Target: abasic site processing protein from Clostridium, possibly a single domain of it.

Target sequence: MCGRFYLEESSHKGLNLDDRISVEYGEKLPSNKALIMTYNESNTMKWGLPYDNKLVINARSESLFSKKMFLELIKSKRCVIPANWFYDWKNGVKYKISLKEEQIFYMAGIYGKYINKENKVENGFVIITASANKEMSEIHHRIPVMLNEEEKYTYLNPDSDMGDIKELLRAVKDGSLDIVADSGSEQLSLF

Starting minibinder sequence: NDEDEDEEEDAILELLREAEAGNDVIAVVLMFQLLLRFLSEDDVDYISYEELKRLKAEGEEEEQ

Predicted starting complex, target first:
Amino acid sequence: MCGRFYLEESSHKGLNLDDRISVEYGEKLPSNKALIMTYNESNTMKWGLPYDNKLVINARSESLFSKKMFLELIKSKRCVIPANWFYDWKNGVKYKISLKEEQIFYMAGIYGKYINKENKVENGFVIITASANKEMSEIHHRIPVMLNEEEKYTYLNPDSDMGDIKELLRAVKDGSLDIVADSGSEQLSLF
Amino acid sequence: NDEDEDEEEDAILELLREAEAGNDVIAVVLMFQLLLRFLSEDDVDYISYEELKRLKAEGEEEEQ
Repeated sequence: MCGRFYLEESSHKGLNLDDRISVEYGEKLPSNKALIMTYNESNTMKWGLPYDNKLVINARSESLFSKKMFLELIKSKRCVIPANWFYDWKNGVKYKISLKEEQIFYMAGIYGKYINKENKVENGFVIITASANKEMSEIHHRIPVMLNEEEKYTYLNPDSDMGDIKELLRAVKDGSLDIVADSGSEQLSLF
Repeated sequence: NDEDEDEEEDAILELLREAEAGNDVIAVVLMFQLLLRFLSEDDVDYISYEELKRLKAEGEEEEQ
């Protein structure tokens, strides 16, 4: 599952953020606040929707247009999560996965409301995933939906056709990924 | 059965839309909570609070 990603401070200029937004850069885990973008604004939200002593953190794109809750959210509660890379593990080896052609990608997301433990209403987001492309499938069978800048505009725009939105919710093309081993051994740089 | 679940889910969705139109934020959250019951491991990934606590404790140790 996609359960960890990273946003570098050096990405700040490329994000064109309002000066009033306070972004916590660095490594993000479920329940952390992360930078998200909607059509007209940037904000922070917690990663995950609480349910039954668990946290929902990813939604599968294959279910978005068939599960009625997800269909409701994809219609009016779209967001993106900027990142430089995400992490995944295979056989105890940690991998950093990024795009070859872009320093920043935008993971497609949806968000909803929940009541926190202090009885306040908050928004939380989930990351949309798809079946992995060829190179990612060597590590894990799922990959976050990773959008470029143009795709981000289409995905976030409230006037976009749902057919166009659906076509965006796929793995990146084969050959798009830069995959580097980032295991506990600092000498491992292959895989 | 699947037909009864579909009817229940539709009813909850209608209540959600009504709550949103009326700006009843608590009702929105409650309807959302009910809708999560219709999801499974085929639709989402979960992380347990036990696993999350473990990951956060590891992160704090690394910072120390």

All structures and binding outcomes described here are computational predictions, and none has been measured.

## Round 1

The binder receives L13F, R17Y and F38I. L13 rests against target K68, R17 forms a salt bridge with target E72, and the F38 backbone hydrogen-bonds to target K67. Predicted affinity is lower, so the starting sequence remains the working design. F13 spreads across target K68, M69 and E72, but Y17 and I38 make no stable contact. The lost polar interactions may contribute, though no mutation is isolated.

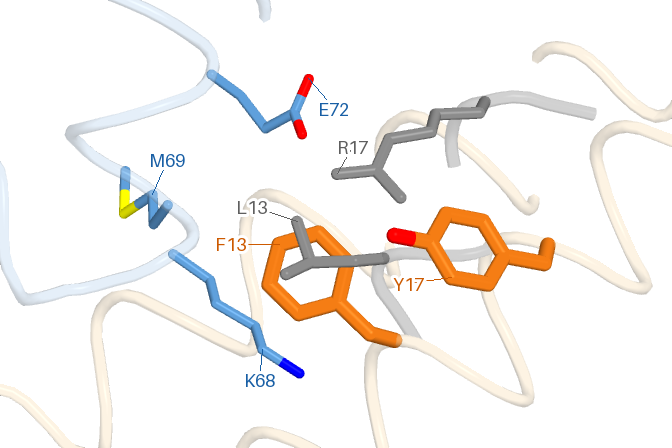
L13F and R17Y near target K68, M69 and E72, with old side chains gray, new ones orange and target residues blue. Here and below, any dashes link polar atoms that lie close in one sampled model; some don't hold up in repeat predictions, and the text doesn't count them.

## Round 2

D6M replaces a helix 1 aspartate that pairs with target K68. Predicted affinity is essentially unchanged, and D6 stays. Methionine only grazes the lysine, suggesting that this salt bridge is dispensable.

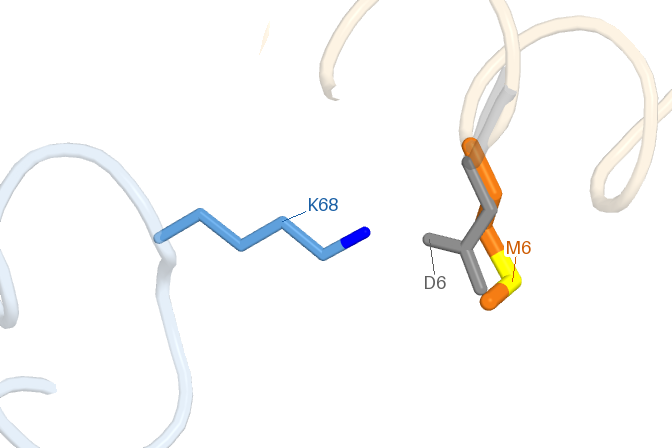
D6M beside target K68.

## Round 3

L39Q alters a loop leucine lying against target K67 and F70. The mutation is computed to be unfavorable and is dropped. Glutamine touches target M69 and F70 instead, and its polar amide probably suits this nonpolar patch less well.

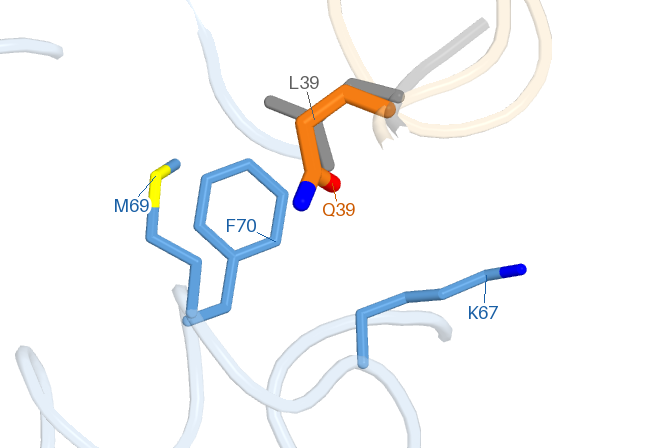
L39Q with target K67, M69 and F70.

## Round 4

E9D, L16N and Y46N are tested together. E9 contacts target K68, L16 brushes target E72, and Y46, on the binder's strand, lies against target K54 and V56. Predicted affinity is much lower, and the set is discarded. D9 gains a salt bridge to target K68 and N16 a hydrogen bond to target E72, while binder D10 and L13 lose that lysine. N46 keeps its neighbors but presumably covers them less well than a ring. Either the helix rearrangement or the smaller strand residue could be responsible.

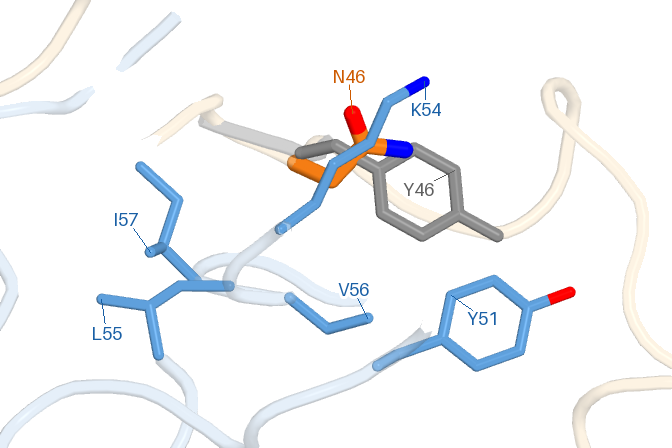
Y46N with target Y51, K54, L55, V56 and I57.

## Round 5

R17W removes the arginine paired with target E72. Predicted affinity holds about level, and R17 is retained. Tryptophan both lies against and hydrogen-bonds to the glutamate, which may compensate for the lost charge pair.

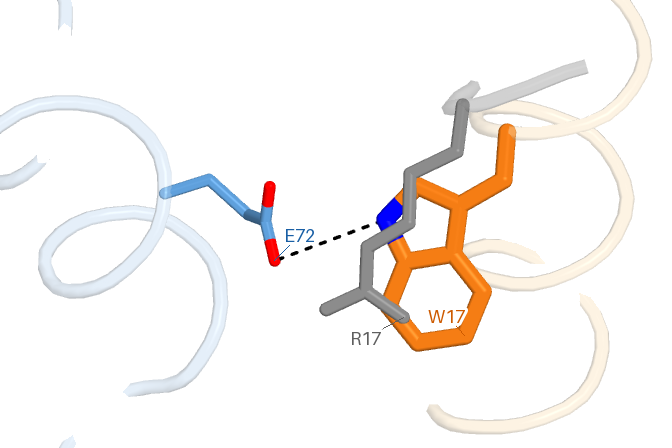
R17W beside target E72.

## Round 6

F32L changes a helix 2 residue nestled against target M69, L73 and G112. Predicted affinity is higher, and this variant becomes the working design. Leucine keeps target M69 and G112 and trades L73 for K113, which binder V28 now also reaches. A smaller side chain may let the helix settle more comfortably.

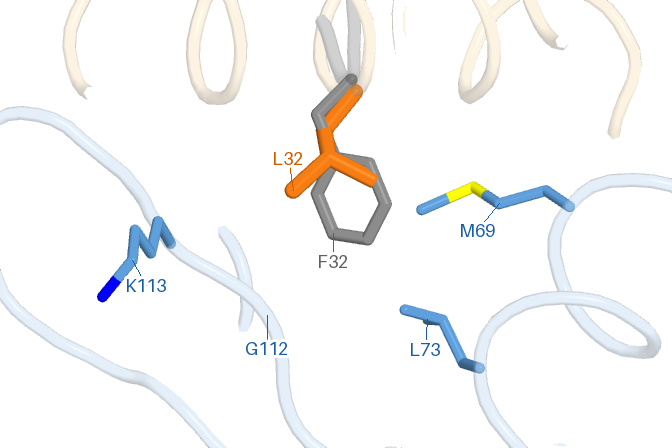
F32L among target M69, L73, G112 and K113.

## Round 7

This round combines F38L, D43E and L52W. The F38 backbone bonds to target K67, and L52 in helix 3 touches target P30. Loop residue D43 contacts target K67 and hydrogen-bonds to target S63 and the R60 backbone. The combination is computed to be strongly unfavorable and is set aside.

L38 preserves its backbone bond, but E43 loses the bond to target S63, perhaps because it is too long. W52 moves to target S31 and L55, while binder I47 loses target I57. The bulky ring may disturb the neighboring strand, although the effects cannot be separated.

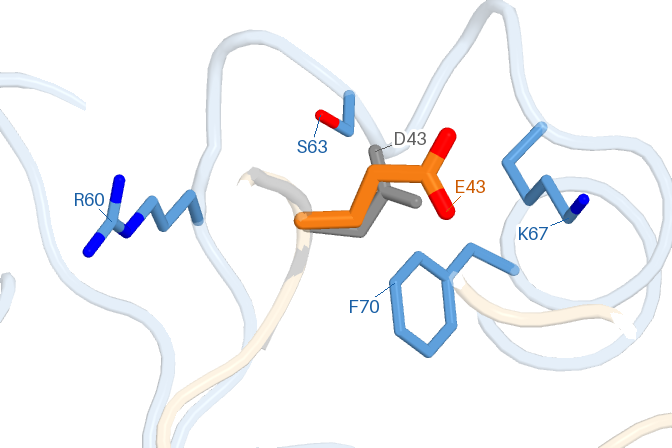
D43E with target R60, S63, K67 and F70.

## Round 8

R37K, D43G and Y46F alter residues that contact, respectively, target Y51, target R60, S63 and K67, and target K54 and V56. Predicted affinity is far lower, leaving the working design as it was. K37 and F46 keep their partners, whereas G43 retains only the backbone bond to target R60. Lost side-chain contacts and a more flexible loop make glycine a plausible, unproven cause.

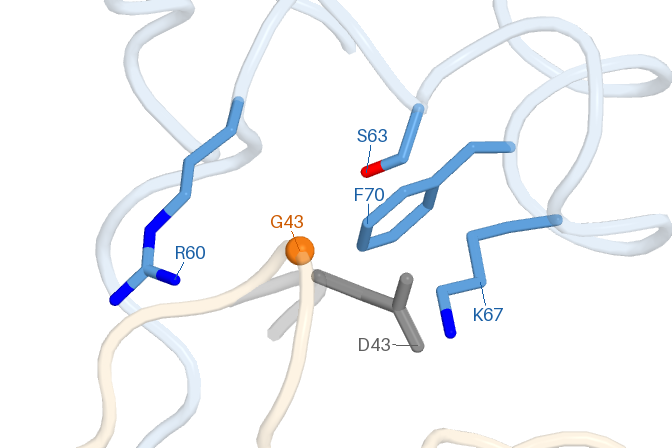
D43G with target R60, S63, K67 and F70.

## Round 9

The binder mutations are V44A, L55Y and E60N. V44 sits against target V56 and F70, binder L55 skims target R4 and L29, and E60 has no stable partner. Predicted affinity scarcely moves, and none is kept. A44 makes only light contact and N60 none, while Y55 lies against target G3, R4, L29, P30 and W89 and hydrogen-bonds to the G3 backbone. A gain at tyrosine may offset a loss at alanine, or both may matter little.

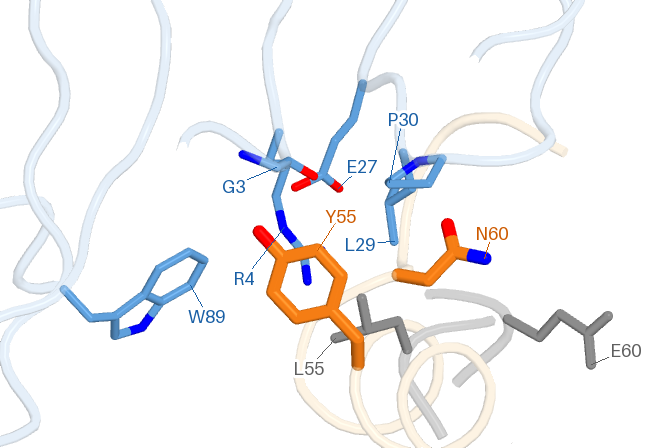
L55Y and E60N with target G3, R4, E27, L29, P30 and W89.

## Round 10

L16Y, V25D and V29A are introduced together. L16 lightly touches target E72, while in helix 2, V25 contacts target V121 and V29 contacts target K113, Y114, I115 and V121. The set is computed to be favorable, and all three enter the working design.

Y16 lies against target E72, D25 adds target K113, and A29 gives up only V121. Binder L30 gains target I115, L32 shifts from target K113 back to L73, and E62 pairs with target K94. Closer seating of helix 2, an acid near lysine and broader cover from tyrosine could each help, but none can be credited alone.

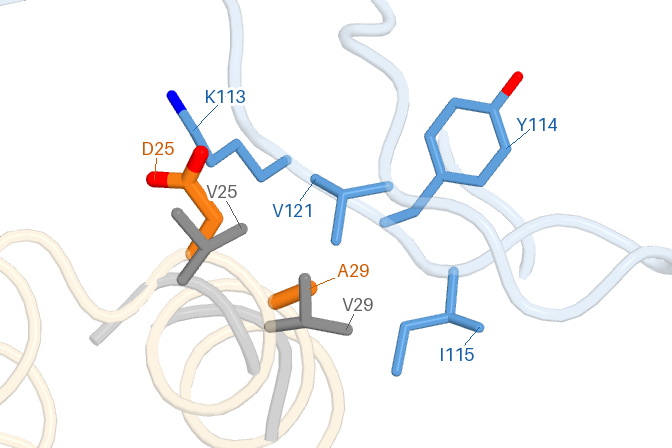
V29A and V25D with target K113, Y114, I115 and V121.

## Round 11

F38M, D43K and E62R come next. The F38 backbone bonds to target K67, D43 bonds to target R60 and S63 and here forms a salt bridge with K67, and E62 pairs with target K94. Predicted affinity is lower, so the mutations are not adopted. M38 loses stable contact, K43 loses the S63 hydrogen bond and the salt bridge, and R62 merely grazes target E186. Putting positive charges where acids faced lysines is a likely cost.

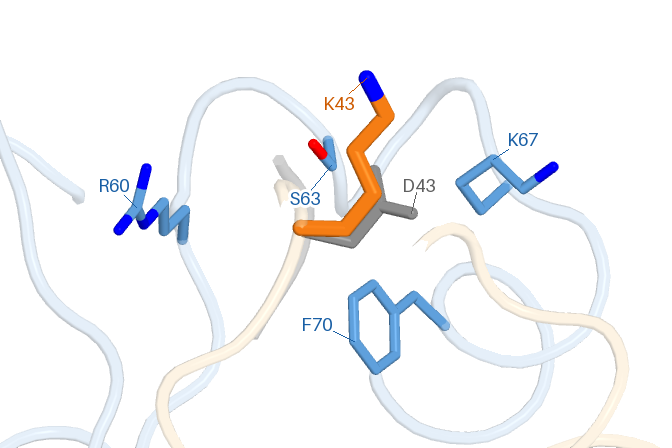
D43K with target R60, S63, K67 and F70.

## Round 12

S48T modifies a loop serine just within reach of target N53 and K54. The mutation is computed to be neutral, and serine stays. Threonine is equally peripheral, so its extra methyl group probably has little to engage.

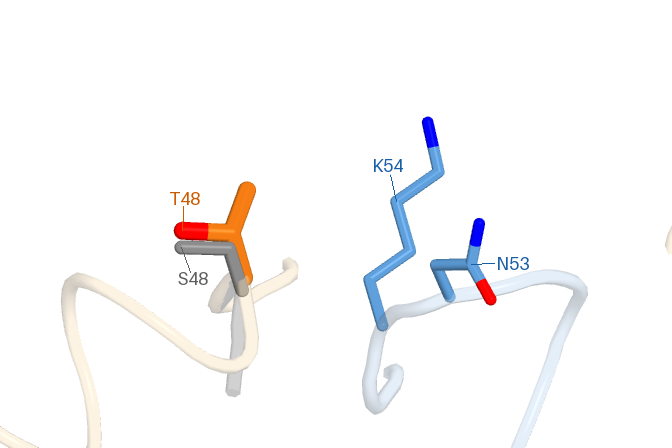
S48T near target N53 and K54.

## Round 13

E9V replaces a glutamate resting on target K68. There is no clear change in predicted affinity, and E9 remains. Valine keeps the contact, suggesting that charge is unnecessary here. The bond from the binder's F38 backbone to target K67 disappears without evident net cost.

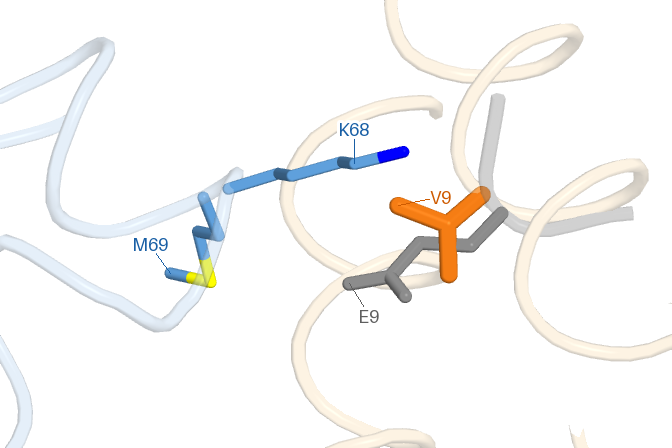
E9V with target K68 and M69.

## Round 14

E41D shortens a loop residue whose backbone hydrogen-bonds to target R60. Predicted affinity is about the same, and the mutation is not carried forward. The bond persists, as expected for an interaction that does not use the side chain.

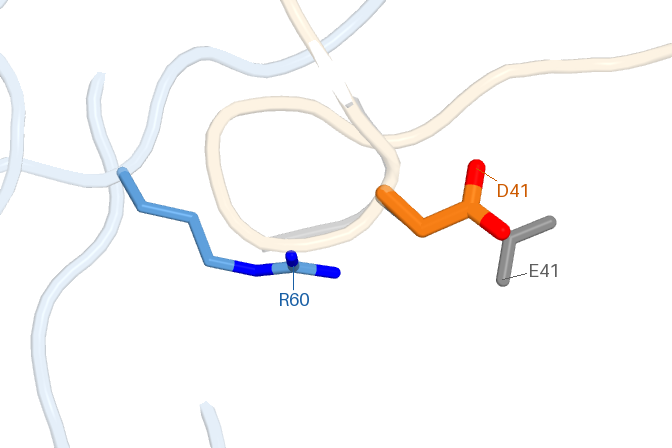
E41D beside target R60.

## Round 15

L32N places an amide where leucine meets target M69, L73 and G112. The exchange is computed to make little difference, and L32 is kept. Asparagine retains target M69 and hydrogen-bonds to the K113 backbone, possibly repaying the lost nonpolar contact. Together with round 6, this suggests that size matters more here than hydrophobicity.

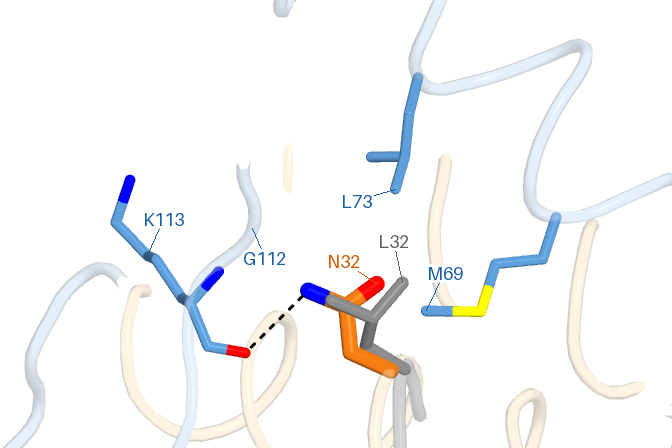
L32N among target M69, L73, G112 and K113.

## Final design and target preferences

The best design is that of round 10, carrying L16Y, V25D, V29A and F32L. Its predicted affinity is much higher than that of the start, and its interface is modelled with confidence.

Final sequence: NDEDEDEEEDAILELYREAEAGNDDIAVALMLQLLLRFLSEDDVDYISYEELKRLKAEGEEEEQ

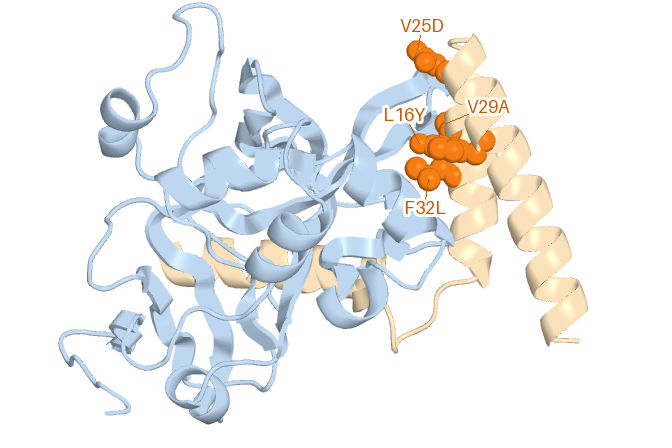
The final complex, with the target pale blue, the binder pale orange and side chains that differ from the start as orange spheres.

The predictions favor a binder whose strand, including D45 and I47, pairs with target L55 to N58, beside a helix that covers target Y51, M69 and K113 to I115 with nonpolar residues such as L30, L35 and L36. These particular binder residues were never varied.

Single mutations favor a medium-sized side chain over phenylalanine at binder position 32, and leucine over glutamine at 39, against target F70. Y16, D25 and A29 are favored as a group. Binder positions 6, 9, 17, 41 and 48 each tolerate the single substitution tried.

The predictions also favor keeping the short acid D43 near target S63 and K67, along with F38 and Y46. Every variant that replaces any of them has lower predicted affinity, though always alongside other mutations. On that evidence, the changes to avoid are lengthening, removing or reversing the charge of the D43 side chain, and making position 39 polar.